The target is a barstar (barnase inhibitor) domain-containing protein from Odoribacter splanchnicus.

Target sequence: MKNLEFLNFPQSYQPDNAFVVHISGVHNKRELLTKLSQKLLFPNYFGFNWDALWDVLCDFEWIEDYHIVLIHDDLPALEKEDLRIYLQILDDAVEEWRAWNGEKRHNLEVVFSADSKELITELS

Starting minibinder sequence: SKNMTREEKEAEIREIEELYAEARELGAELAEILAGDDGEQFEANGELRKMKRKLFRRRFELEDELEEMARQ

Backbone model:
């Protein structure tokens, strides 16, 4: 996991000129996908599964802002395998935007609390 | 840039959008048939995701070309 950031105070991170969302208090996969859909304004064709999440994180055509920042104020309390898949999807999506060679429509930044770093690193 | 007209680029974008939607529907149908959990279905759909990324990148390329043509 090379593209995820860790901050001591993610709840206070307020980058300028960005579409910024915070998520917290997630207790399961369905709640995660629901909160992401609501805060990132996913289109109504979103299918509430991992493939659907990948598609929308690599798209963002409904968001005008160039810079999109997804901040986890605390670690989603998912089962281990679901958390591993989620983290991989996020890391890959950040890389997909970074590796784009043409005119980039967006850049994705993903932030976690420094308190989550050890666990996230072990799941890698 | 290619020798495509503006109208040809616009038509290809529409075709790409149709193919992308069809790929999304196929992924959902395969998920239903395979009956595995979401993680297993995600791993099984890897090739469809690669195809969708290629379509998405081609669409962006055409849109960039159309924007460049509009500035001339």
């Amino acid at each position: 996991m090379k593209n995820l950031e860790f901050l001591n105070f993610p709840q206070s991170y307020q980058p300028d000129n960005a579409f910024v969302v915070h998520i917290s208090g997630v207790h399961n996969k369905r709640e995660l996908l629901t909160k992401l859909s609501q805060k990132l304004l996913f289109p109504n064709y979103f299918g509430f599964n991992w493939d659907a999440l990948w598609d929308v994180l690599c798209d963002f055509e409904w968001i005008e802002d160039y810079h999109i920042v997804l901040i986890h104020d605390d670690l989603p309390a998912l089962e281990k395998e679901d958390l591993r898949i989620y983290l991989q999807i996020l890391d890959d999506a950040v890389e997909e935007w970074r590796a784009w060679n043409g005119e980039k429509r967006h850049n994705l930044e993903v932030v976690f609390s420094a308190d989550s770093k050890e666990l996230i690193t072990e799941l890698s | 840039s290619k020798n495509m007209t503006r109208e040809e680029k616009e038509a290809e974008i529409r075709e790409i959008e149709e193919l992308y939607a069809e790929a999304r529907e196929l992924g959902a149908e395969l998920a239903e048939i395979l009956a595995g959990d979401d993680g297993e279905q995600f791993e099984a759909n890897g090739e469809l995701r690669k195809m969708k990324r290629k379509l998405f990148r081609r669409r962006f390329e055409l849109e960039d070309e159309l924007e460049e043509m509009a500035r001339q």

Every structure and every effect described here comes from computational prediction, with nothing measured in the lab.

The first candidate carries N45G, in the binder's second helix, and is expected to be a much weaker binder. N45 hydrogen-bonds to target D51 and rests against it, whereas the glycine version cannot be placed reliably on the target. Glycine removes that side chain and tends to loosen helices, and either could explain the loss.

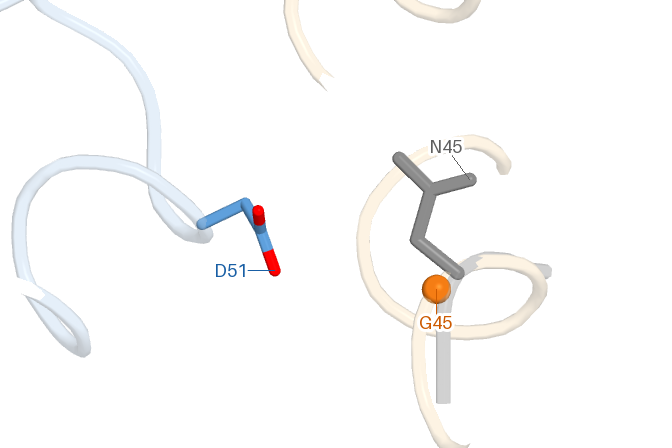
N45G near target D51, with the old side chain in gray, the new one in orange and target residues in blue. Dashes in these pictures mark polar contacts in a single prediction; the text goes by what most predictions agree on, which may be fewer bonds.

With F42Y/F56K, both in the second helix, the modelled interface improves, and this candidate becomes the template. Y42 keeps the phenylalanine's contacts with target W50, D51 and I89. F56 lay against target D59, while K56 hydrogen-bonds to the backbone of target C58, a bond that binder R53 gives up. Binder Y20 and R24 also engage target D55. Lysine plausibly suits this acidic area better than a ring, though the two mutations share the credit.

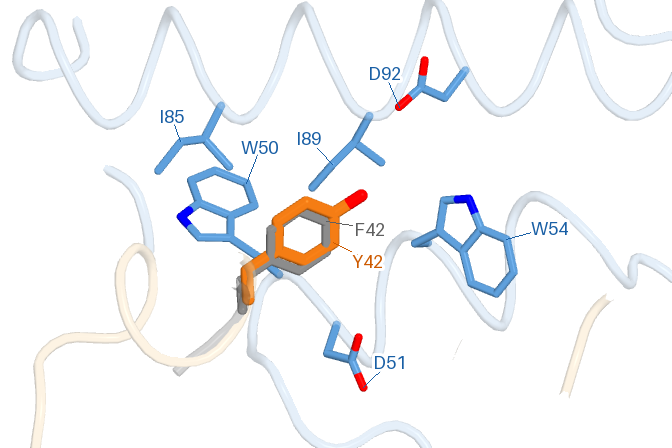
F42Y among target W50, D51, W54, I85, I89 and D92.

R57S/F60I, farther along that helix, is computed to be unfavorable. S57 still touches target W100 but loses the arginine's salt bridge to E96. F60 lay against target W97, W100 and R105, with a backbone hydrogen bond to R105, and I60 keeps only W100. The smaller side chains probably cover this tryptophan-rich patch less well.

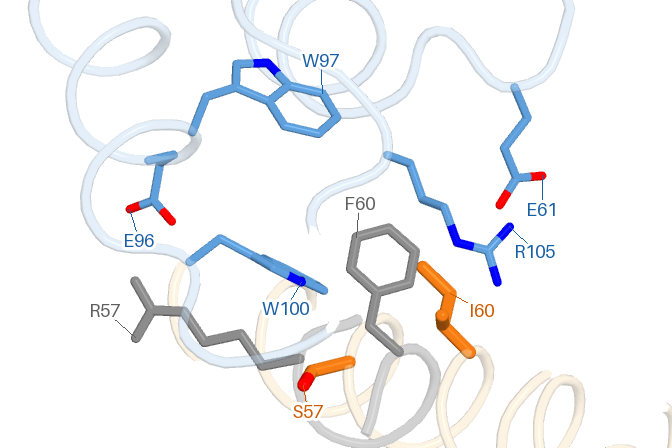
R57S/F60I with target E96, W97, W100 and R105.

The R24T/R57W candidate is predicted to bind more tightly and takes over as the template. In the first helix, T24 only grazes target D55, giving up the arginine's salt bridge there and its contact with Y45. W57 trades a salt bridge for packing across target E96, A99 and W100, while binder K56 now pairs with E96 and binder E43 with target R84. The broad indole ring is a likely contributor, although it is not tested alone.

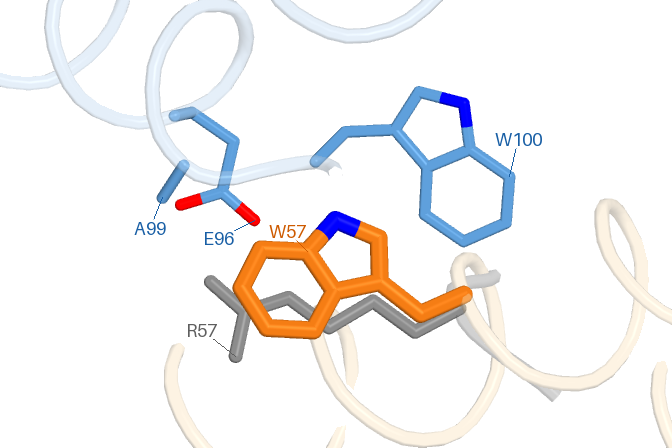
R57W beside target E96, A99 and W100.

Under N45Y/E63L, the modelled interface deteriorates sharply. Y45 touches target D51 without the asparagine's hydrogen bond, and L63, late in the second helix, touches target R105 without the glutamate's salt bridge. Binder R49 also loses its bridge to D51. Mere contact seems a poor substitute for polar pairing at these charged sites.

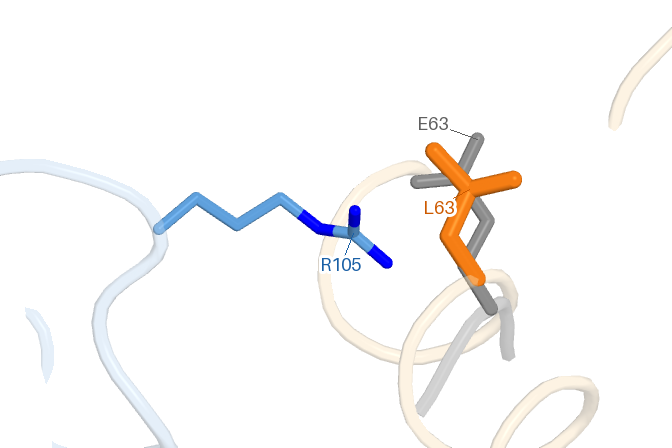
E63L next to target R105.

K52M/D64N, both in the second helix, is computed to be strongly unfavorable. K52 formed a salt bridge with target D55, and M52 finds no lasting partner. N64 still touches target E103 but loses the aspartate's bond to that residue's backbone and its bridge to R105. Removing the like-charge repulsion with E103 apparently does not make up for the lost pairings.

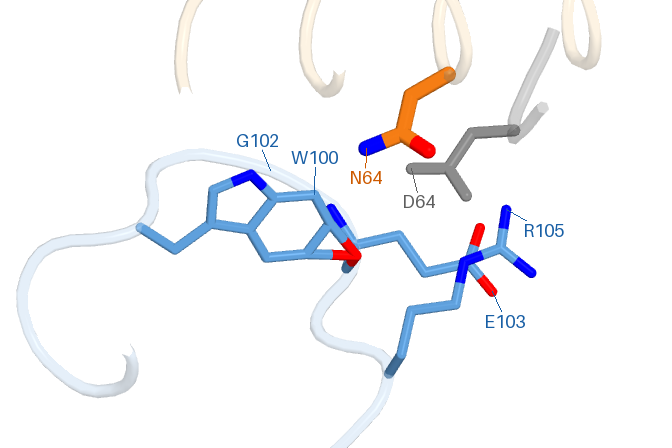
D64N by target W100, G102, E103 and R105.

R53K/E63D leaves predicted binding about the same, so the template stays. K53, midway along the second helix, keeps the arginine's contact with target E96 and adds W54, while the shorter D63 hardly reaches R105. Binder K56 moves from target C58 and E96 to a salt bridge with D59. Both mutations preserve charge, which may be why the rearrangement is tolerated.

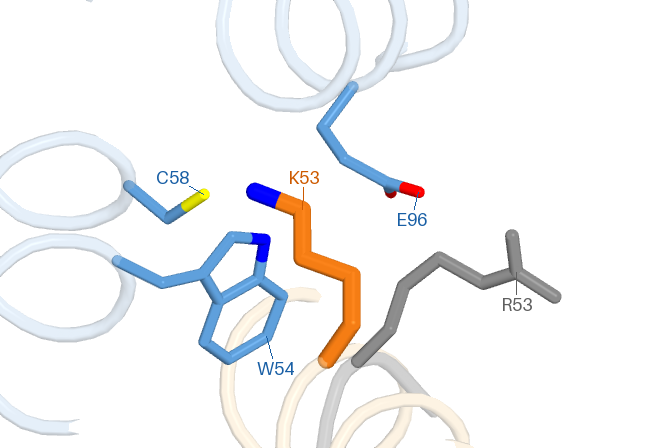
R53K with target W54, C58 and E96.

K50A is expected to give a stronger binder and joins the template. Neither lysine nor alanine at this second-helix position makes a steady contact with the target, so contacts do not explain the gain. Alanine's preference for helices may help.

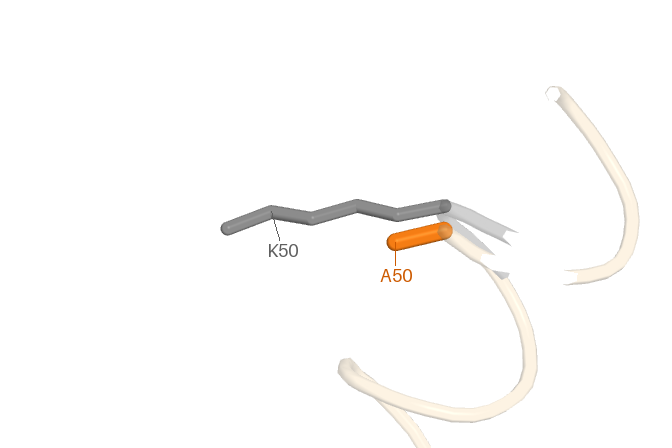
K50A, with no target residue close enough to draw.

The D38E/R49Y candidate is predicted to bind far more weakly, with no dependable bound arrangement. In the template, D38 sits at the start of the second helix, bridging to target K29, touching N49 and W50, and hydrogen-bonding to the W50 backbone. R49 bridges to target D51 and lies against W54. Glutamate may be too long for the first site, and tyrosine lacks the charge for the second.

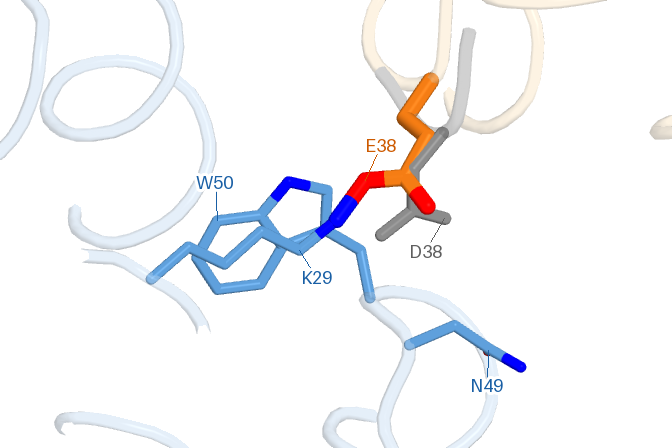
D38E near target K29, N49 and W50.

For R49Y/K52E, the computed effect is strongly unfavorable, and again no reliable complex emerges. The template's R49 and K52 pair with target D51 and D55. Neutralizing one and reversing the other would remove both salt bridges and probably set acid against acid.

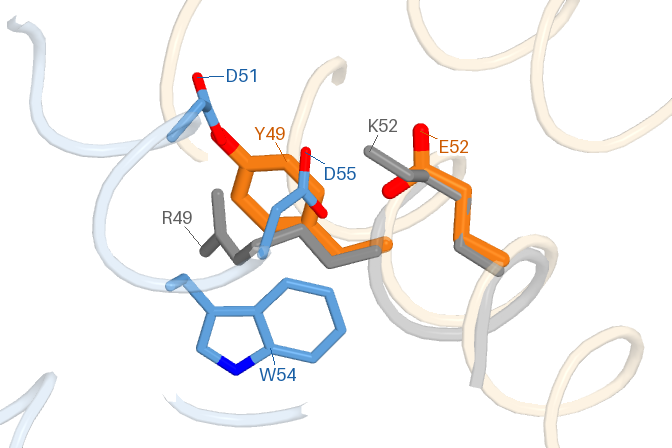
R49Y/K52E laid onto the template's pose, with target D51, W54 and D55.

D38Y on its own makes the modelled interface deteriorate. The tyrosine holds no steady contact, so the aspartate's links to target K29, N49 and W50 all go, and a new hydrogen bond from binder Y42 to target D92 does not compensate. This single mutation supports the value of a small acid here.

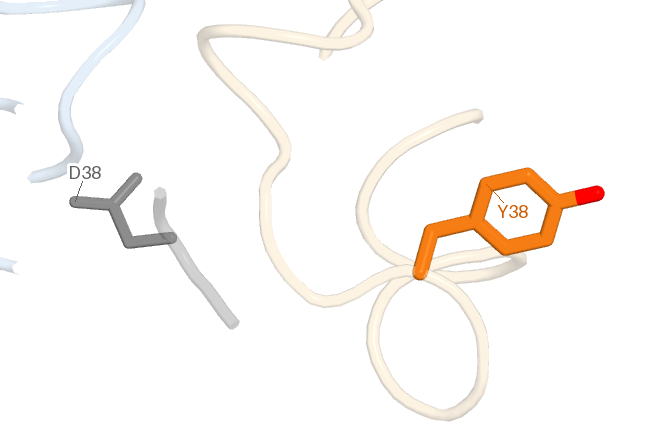
D38Y with the old binder laid onto the new pose and no target residue close enough to draw.

T24K/W57N is expected to yield a weaker binder. Position 24 stays marginal, with lysine only brushing target Y45 and D55. N57 keeps target W100 but loses the tryptophan's contact with A99, and binder K56 lets go of the C58 backbone. Reduced coverage at 57 is the likelier cause, though it is not isolated.

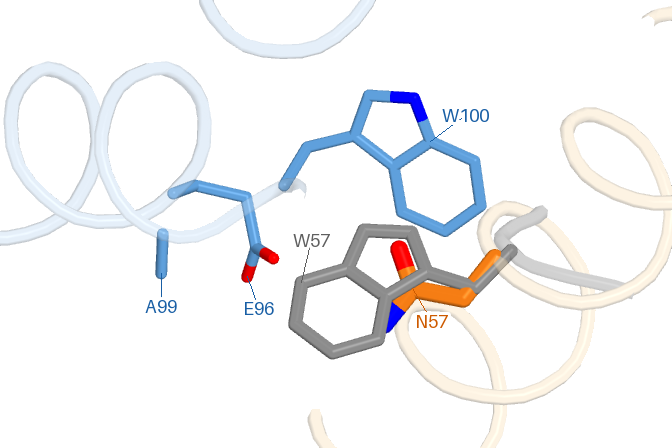
W57N beside target E96, A99 and W100.

With D38F/Q41K, the candidate is predicted to bind much more weakly. Like tyrosine, F38 keeps none of the aspartate's contacts with target K29, N49 and W50. A turn along the helix, Q41 only skimmed target D51, and K41 gains no stable partner despite its positive charge. The result again suggests that a ring cannot do the aspartate's job.

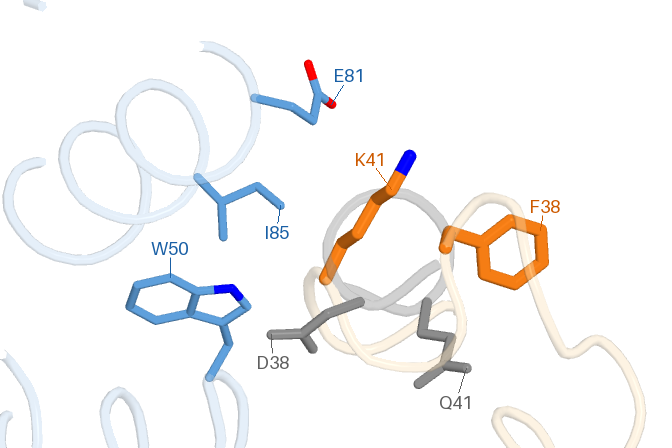
D38F/Q41K with the old binder laid onto the new pose, showing target W50, E81 and I85.

G39M/D64T is computed to be unfavorable. G39, early in the second helix, scarcely met target W50 and I85, whereas M39 reaches R84, I85 and Q88. However, neighboring binder D38 loses its bond to the W50 backbone and comes close to the like-charged target D82. T64 also gives up the aspartate's bonds to target E103 and R105. The added packing appears not to repay these polar losses.

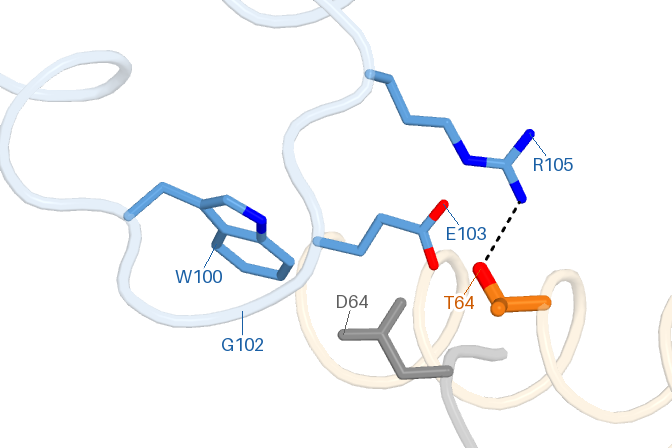
D64T by target W100, G102, E103 and R105.

The modelled interface deteriorates greatly with K56F/F60I. Restoring F56 exchanges the lysine's bonds to target C58 and E96 for contact with the acidic D59 and E61. I60 retains R105 contact but loses both target tryptophans and the backbone hydrogen bond. Binder R53 returns to C58, seemingly without offsetting the damage.

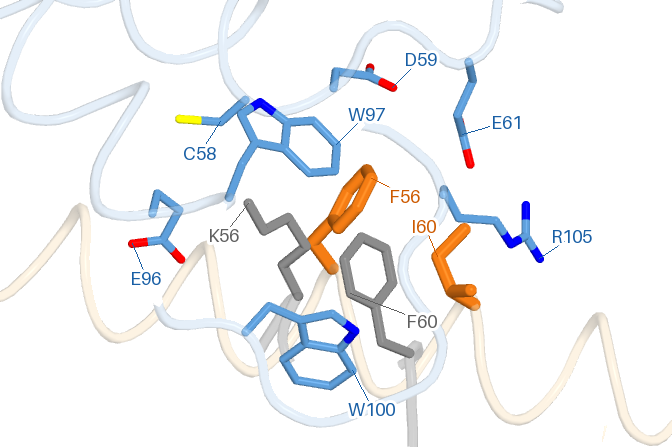
K56F/F60I with target C58, D59, E61, E96, W97, W100 and R105.

Y42N/E61D is expected to be a far weaker binder, and its position on the target is uncertain. The template's Y42 spans target W50, D51, W54, I85 and I89, while binder E61, late in the second helix, has only a glancing contact with W100. Losing the ring from that largely hydrophobic patch is probably the main cost.

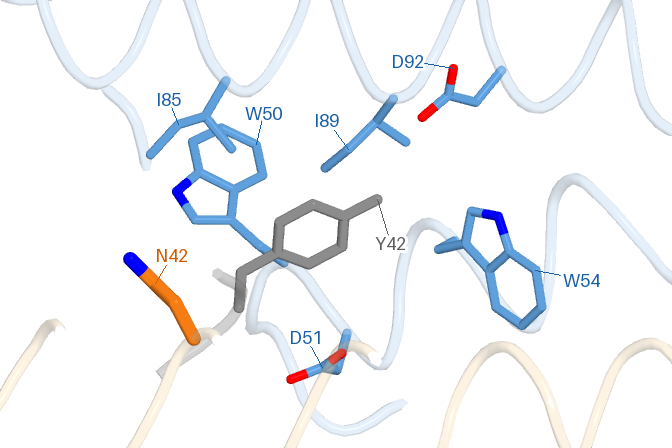
Y42N laid onto the template's pose, among target W50, D51, W54, I85, I89 and D92.

R53P/F60M is computed to be highly unfavorable. P53 touches target W54, C58 and E96 but cannot keep the salt bridge that R53 makes to E96 in this template, and proline is likely to distort the helix. M60 meets target E61 and R105, leaving the W97 and W100 surface that phenylalanine covered.

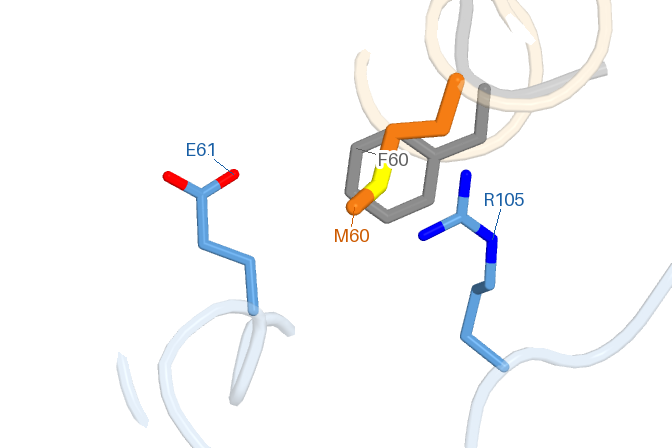
F60M with the old binder laid onto the new pose, showing target E61 and R105.

The K56F/F60N candidate is predicted to bind much more weakly. F56 again rests on target D59 in place of the lysine's bonds to C58 and E96. N60 keeps the backbone hydrogen bond to target R105 but loses W97 and W100, so that bond alone does not rescue the pair. Every replacement of F60 gives up tryptophan contact and fares worse in the predictions, though always alongside another mutation.

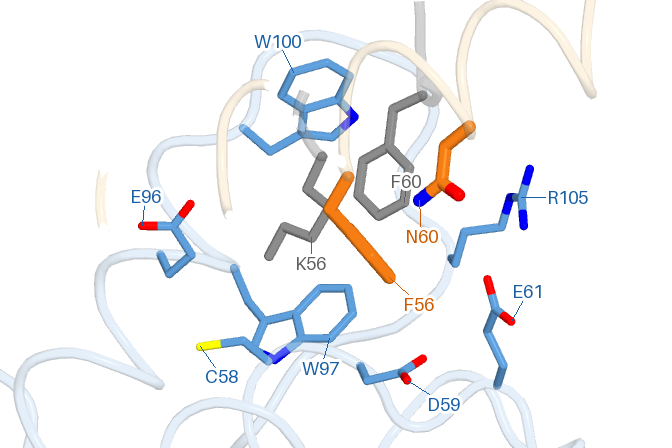
K56F/F60N with target C58, D59, E61, E96, W97, W100 and R105.

With Y20R/R49Y, the modelled interface deteriorates severely and no trustworthy pose remains. The mutations replace Y20, which hydrogen-bonds from the first helix to target D55, and R49, which engages target D51 and W54. All candidates containing R49Y lose a reliable pose, which points to that mutation without isolating it.

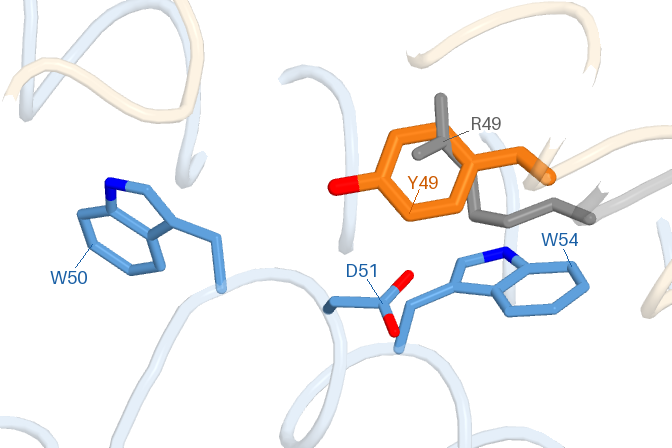
R49Y near target W50, D51 and W54.

The best design combines R24T/F42Y/K50A/F56K/R57W. It has a confidently modelled interface and is expected to be a much stronger binder than the starting design.

Final sequence: SKNMTREEKEAEIREIEELYAEATELGAELAEILAGDDGEQYEANGELRAMKRKLKWRRFELEDELEEMARQ

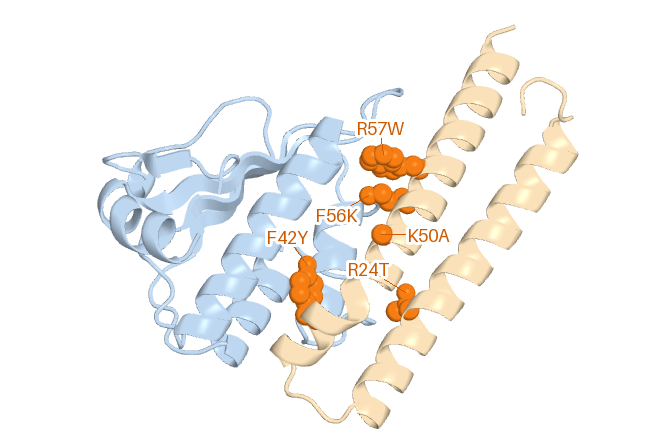
The final complex, with the target in pale blue, the binder in pale orange and side chains that differ from the start as orange spheres.

Against this target, the predictions favor a long helix that presents aromatic side chains to two hydrophobic patches, with charged and polar residues around them. Binder Y42 covers the patch of target W50, W54, I85 and I89, while binder W57 and F60 together cover target W97, A99 and W100. Between the patches, the acidic surface favors N45 and R49 opposite target D51, K52 and Y20 opposite D55, and basic residues at 53 and 56 near E96. At the ends, the preferred residues are D38, for target K29 and the W50 backbone, and D64, for target R105 and the E103 backbone, with an acid at 63 beside it. Alanine is favored over lysine at binder position 50, and position 24 can do without a long basic side chain.

The predictions argue against shrinking the rings at 42, 57 or 60, putting aromatics at 38, 45, 49 or 56, removing the charges at 52 and 64, and introducing glycine at 45 or proline at 53. Most of these preferences come from paired mutations, and only those at 38, 45 and 50 have support from a single change.